Reading side-chain swaps in a minibinder for a Tolumonas NUDIX hydrolase

The surface this minibinder covers on a NUDIX hydrolase from Tolumonas is built from strands and loops. The strands offer aliphatic and aromatic side chains among polar and charged ones, while the loops add a tryptophan, a histidine and a proline, among others. The 63-residue binder meets this surface with four strands. All structures and binding effects described here are computed predictions, not measurements.

Target sequence: MNRTDHFLSRFMLQKHHGEQSSKAPETRDAAVIIPLISRAEGWSVLFTQRSWQLRHHPGQVCFPGGRKDTSDTSLQMTGLRELEEELGIPSHQIQIIGELTGGQTLSGYHIHPYLARLHHPFTVSPAKAEVEAVFELPLELLLDTSNYQSLIIQRNNKPHKIIGLTVDNWFIWGATAKMLYQLAKQYG

Starting binder sequence: MEIRVEVDRYYVIYPDDKTENSVETVEWRKGGFIFTTRVEREKLSDGRIRQRIIYIIRPDESQ

Each round applied one or more swaps to the running best, initially the starting binder, and was compared with it.

In round 1, K30->E increased predicted affinity. On binder strand 2, the lysine had rested against target L106 and S107. Glutamate kept those neighbours and added hydrogen bonds to target H57 and the S107 backbone, plausibly helping because a carboxylate can accept bonds that lysine's amine cannot. The swap was kept.

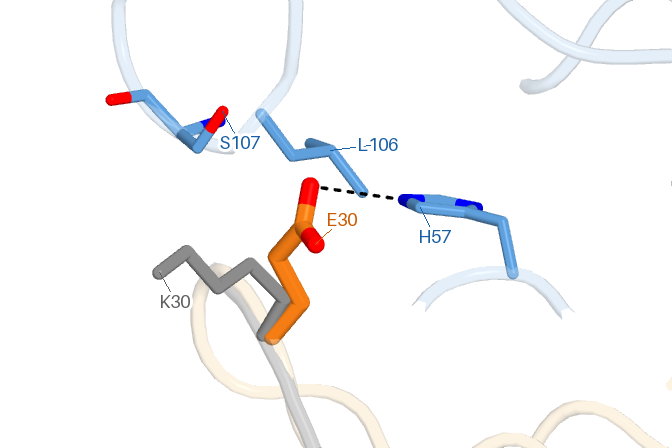
K30->E beside target H57, L106 and S107, with the old side chain gray, the new one orange and target residues blue. Throughout, dashed lines are the polar contacts of just the one model drawn; the description keeps to bonds found in a majority of the models.

Round 2 tried V5->E + R9->V + E30->K + F33->Y, which ranked far lower and was dropped. In the running best, binder V5 met target F171, R9 met N169 and W170, E30 bonded to H57 and S107, and F33 lay among L106, I153, R155 and H160. The variant could not be placed reliably, and this round alone could not apportion the loss.

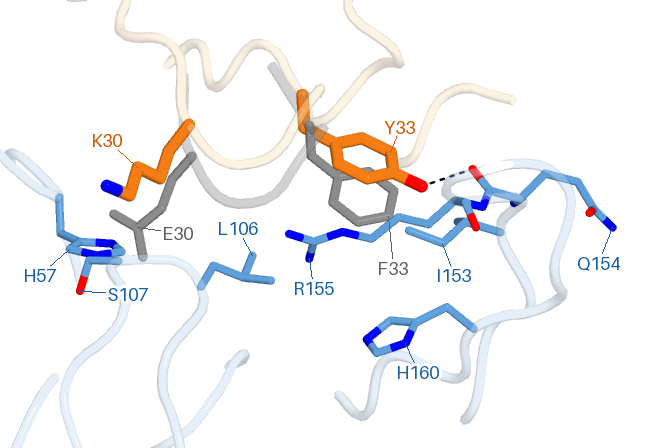
E30->K + F33->Y with target H57, L106, S107, I153, R155 and H160.

E24->R, in round 3, left predicted affinity about the same. The strand 2 glutamate had no consistent partner, whereas arginine reached target W52. That contact brought no evident benefit, so the running best stood.

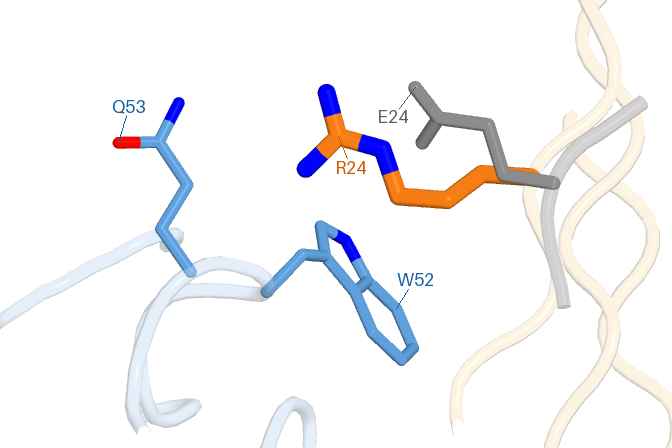
E24->R near target W52 and Q53.

Round 4's I53->L also ranked about level and was not kept. Both side chains leaned on target W52 from binder strand 4, suggesting that the branching of the hydrocarbon mattered little here.

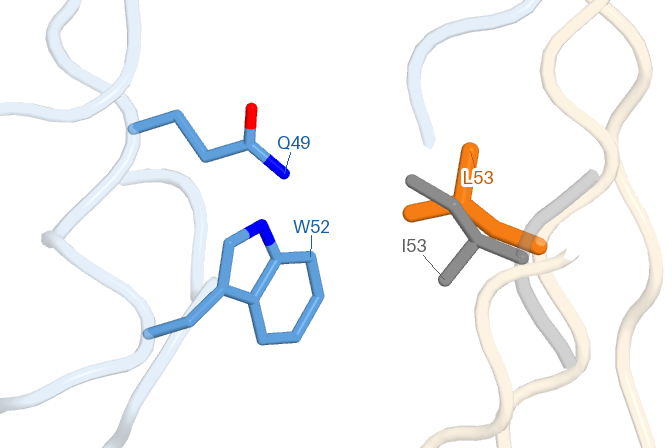
I53->L with target Q49 and W52.

With M1->N + F33->E + V39->W + P59->L in round 5, predicted affinity decreased sharply. Binder M1 had grazed target I153, F33 and P59 had both met I153 and R155, and V39 had touched W52. Replacing a ring with a charge or crowding the target tryptophan could have hurt, but there was no dependable model to check. All four swaps were discarded.

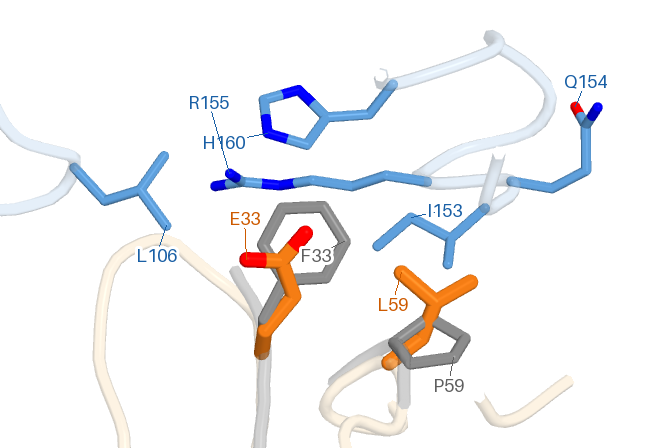
F33->E + P59->L among target L106, I153, Q154, R155 and H160.

Round 6 made I53->E, and predicted affinity was much higher. Glutamate preserved the isoleucine's contact with target W52 and added a hydrogen bond to target Q49. Since leucine had made no difference, the polar tip probably supplied the gain. This became the running best.

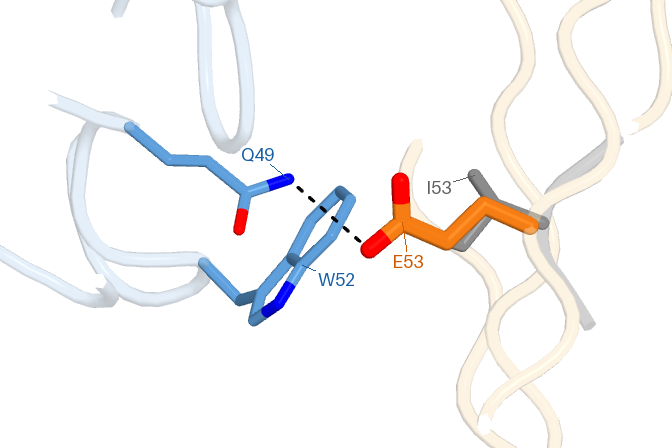
I53->E with target Q49 and W52.

In round 7, R9->V ranked far lower and was set aside. From binder strand 1, arginine had touched target N169 and W170 and hydrogen-bonded to the N169 backbone. Valine's short side chain has no donor, a likely reason for the loss, although the variant's placement was uncertain.

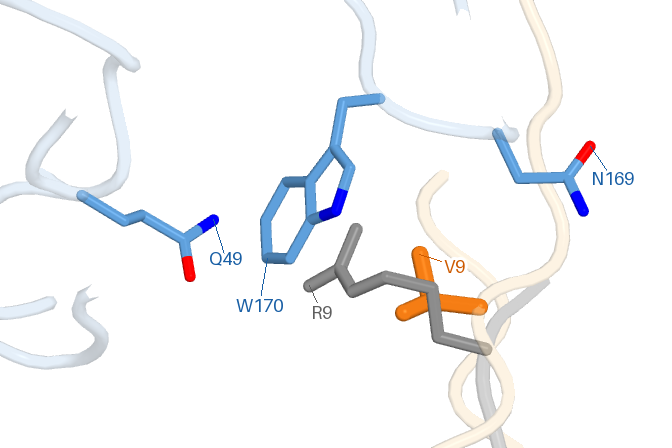
R9->V near target Q49, N169 and W170.

Predicted affinity was essentially unchanged by D8->E in round 8. Either acid only brushed target N169 from strand 1, so the extra length apparently found nothing to use. Aspartate stayed.

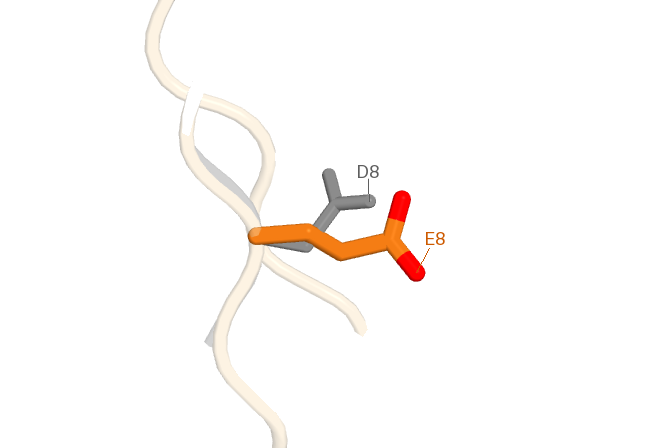
D8->E, with no target residue close enough to be drawn.

Round 9 combined V7->L + E24->R + E30->K + G32->E, and predicted affinity increased. On strand 1, leucine extended valine's contact with target N169 to W170. Binder R24 hydrogen-bonded to the target W52 backbone and lay against Q53, residues the glutamate had only skimmed. Binder K30 kept target L106 but gave up the bonds to H57 and S107. In a binder loop, E32 traded glycine's backbone hydrogen bond to target R155 for a salt bridge with it, and also met H160.

Other contacts shifted too: binder I3, for example, left target I153 and gained Q149 and S150. All four swaps were carried forward, though this round could credit none individually.

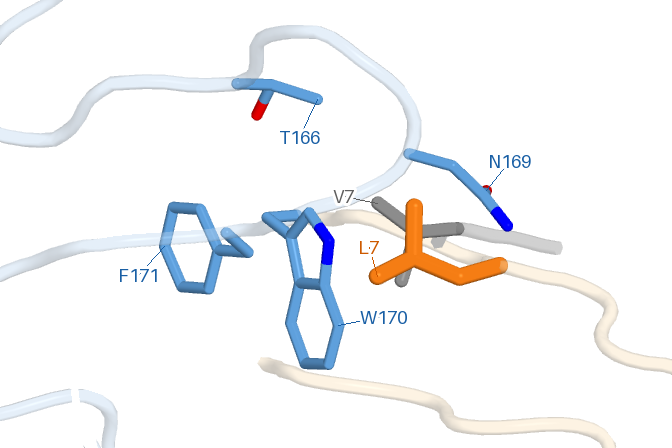
V7->L with target T166, N169, W170 and F171.

L7->K, in round 10, was expected to hurt considerably. Lysine still reached target N169 but lost the leucine's contact with W170, suggesting that a nonpolar side chain better suited the spot beside that ring. Leucine was retained.

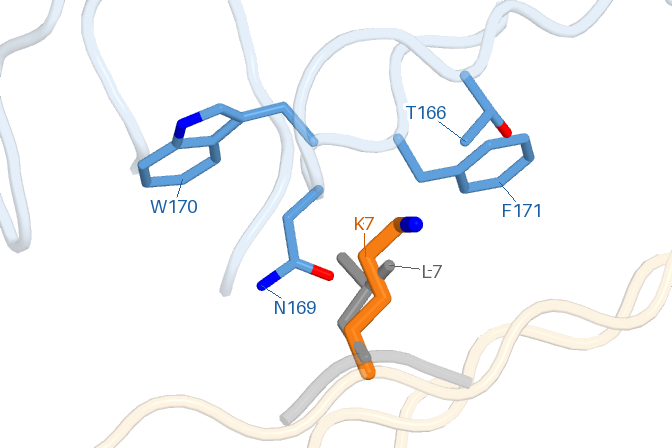
L7->K with target T166, N169, W170 and F171.

Round 11 tested I57->L, and predicted affinity was lower. The strand 4 isoleucine had nestled against target I162, F171 and W173, but leucine missed I162. The salt bridge between binder E32 and target R155 disappeared as well. As the two side chains are isomers, shape seems to have mattered in this hydrophobic patch, and isoleucine stayed.

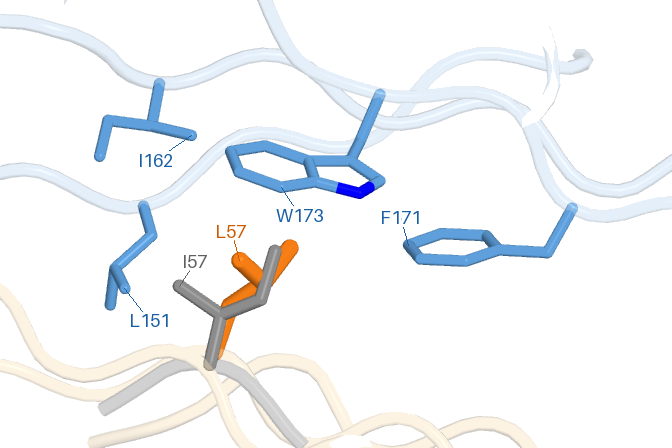
I57->L among target L151, I162, F171 and W173.

In round 12, T37->Y ranked much lower and was dropped. The strand 3 threonine had sat against target W52. Tyrosine may have been too bulky for that space, but no trustworthy arrangement emerged to show it.

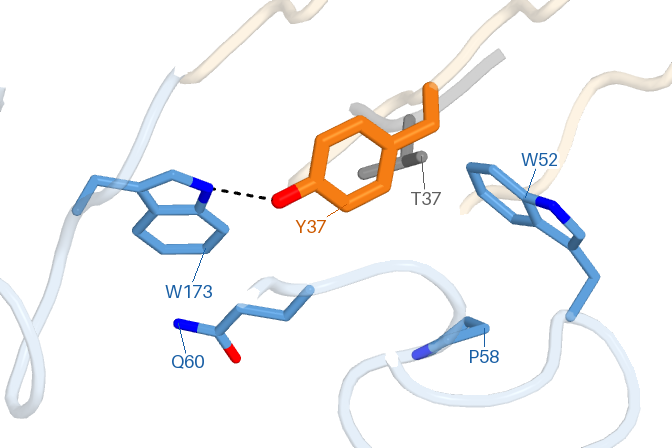
T37->Y near target W52, P58, Q60 and W173.

Round 13 applied R9->V to the newer running best, and predicted affinity again decreased steeply. Arginine had still bonded to the target N169 backbone and touched W170, while valine's contacts could not be assigned with confidence. The repeat supported a need for arginine's reach or hydrogen bonding, and it remained.

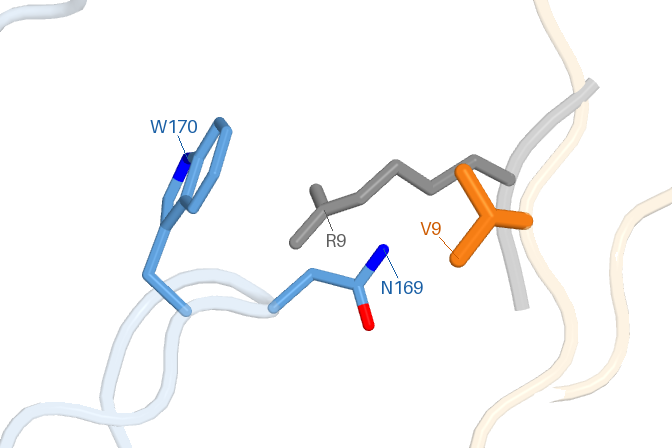
R9->V beside target N169 and W170, with the variant laid onto the earlier design's pose.

F33->Y ranked lower in round 14. The strand 3 phenylalanine had fitted among target L151, I153, H160, K161 and I162. Tyrosine kept most of that contact and added hydrogen bonds to the target backbone at L151, H160 and K161. Those bonds perhaps failed to repay the cost of stripping water from the hydroxyl, but the contacts alone did not explain the result. Phenylalanine was kept.

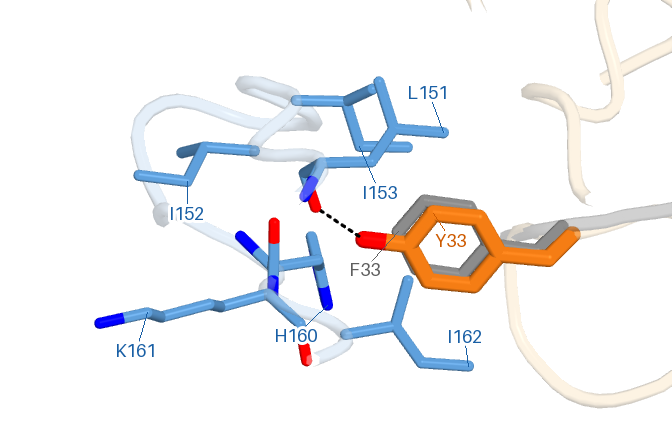
F33->Y among target L151, I152, I153, H160, K161 and I162.

After T37->G in round 15, predicted affinity was far lower. Glycine removed the side chain that had met target W52, and the binder's position became uncertain. With tyrosine also faring badly, this site may need a compact, strand-favoring residue like threonine, which stayed.

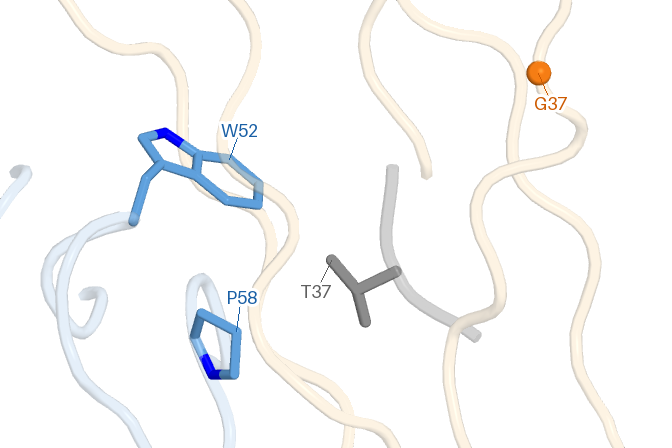
T37->G beside target W52 and P58, with the variant laid onto the earlier design's pose.

Round 16 tried E32->G, which ranked far lower. Glycine regained its backbone hydrogen bond to target R155 but lost the salt bridge and the H160 contact, and binder I3 moved back from target Q149 and S150 to I153. This lone reversal showed that binder E32 mattered to the prediction in the round 9 design, plausibly through charge pairing. The swap was rejected.

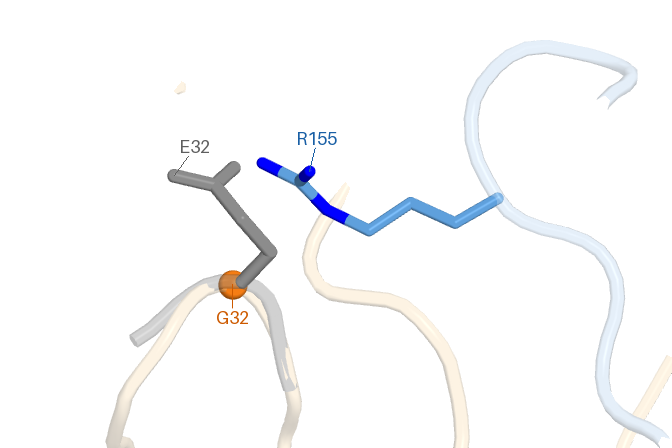
E32->G beside target R155, with the old binder laid onto the new pose.

The overall best was the round 9 design, which differed from the start by V7->L + E24->R + G32->E + I53->E. It ranked far higher than the starting binder, and its interface was predicted with confidence.

Final binder sequence: MEIRVELDRYYVIYPDDKTENSVRTVEWRKGEFIFTTRVEREKLSDGRIRQREIYIIRPDESQ

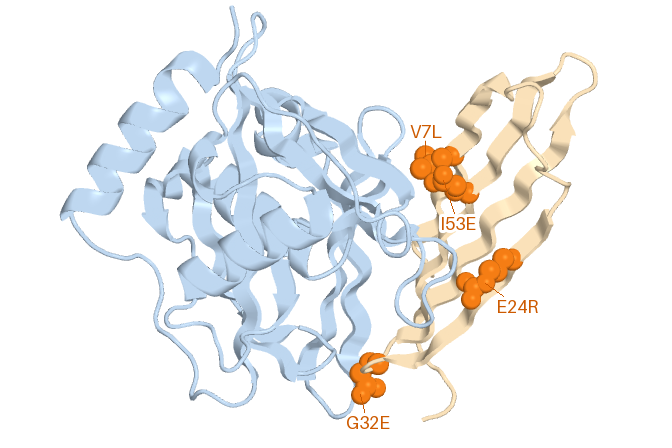
The whole final complex, with the target pale blue, the binder pale orange and side chains that differ from the start as orange spheres.

Against this target, the predictions favor a closely fitted hydrophobic patch: binder F33 beside target L151, I153 and I162, and binder I57 against I162, F171 and W173. Binder W28, F35 and Y55 add aromatic contacts, though they were never varied. Elsewhere, the predictions favor binder E32 opposite target R155, R9 reaching the N169 backbone, a nonpolar residue at 7 near W170, and a compact threonine at 37 against W52. Glutamate is preferred at binder position 53, although its hydrogen bond to target Q49 was absent from the final model.

Binder positions 8 and 24 appear more tolerant. The changes to avoid, all expected to hurt, are lysine at 7, valine at 9, glycine at 32, tyrosine or glycine at 37, and even the conservative-looking tyrosine at 33 and leucine at 57.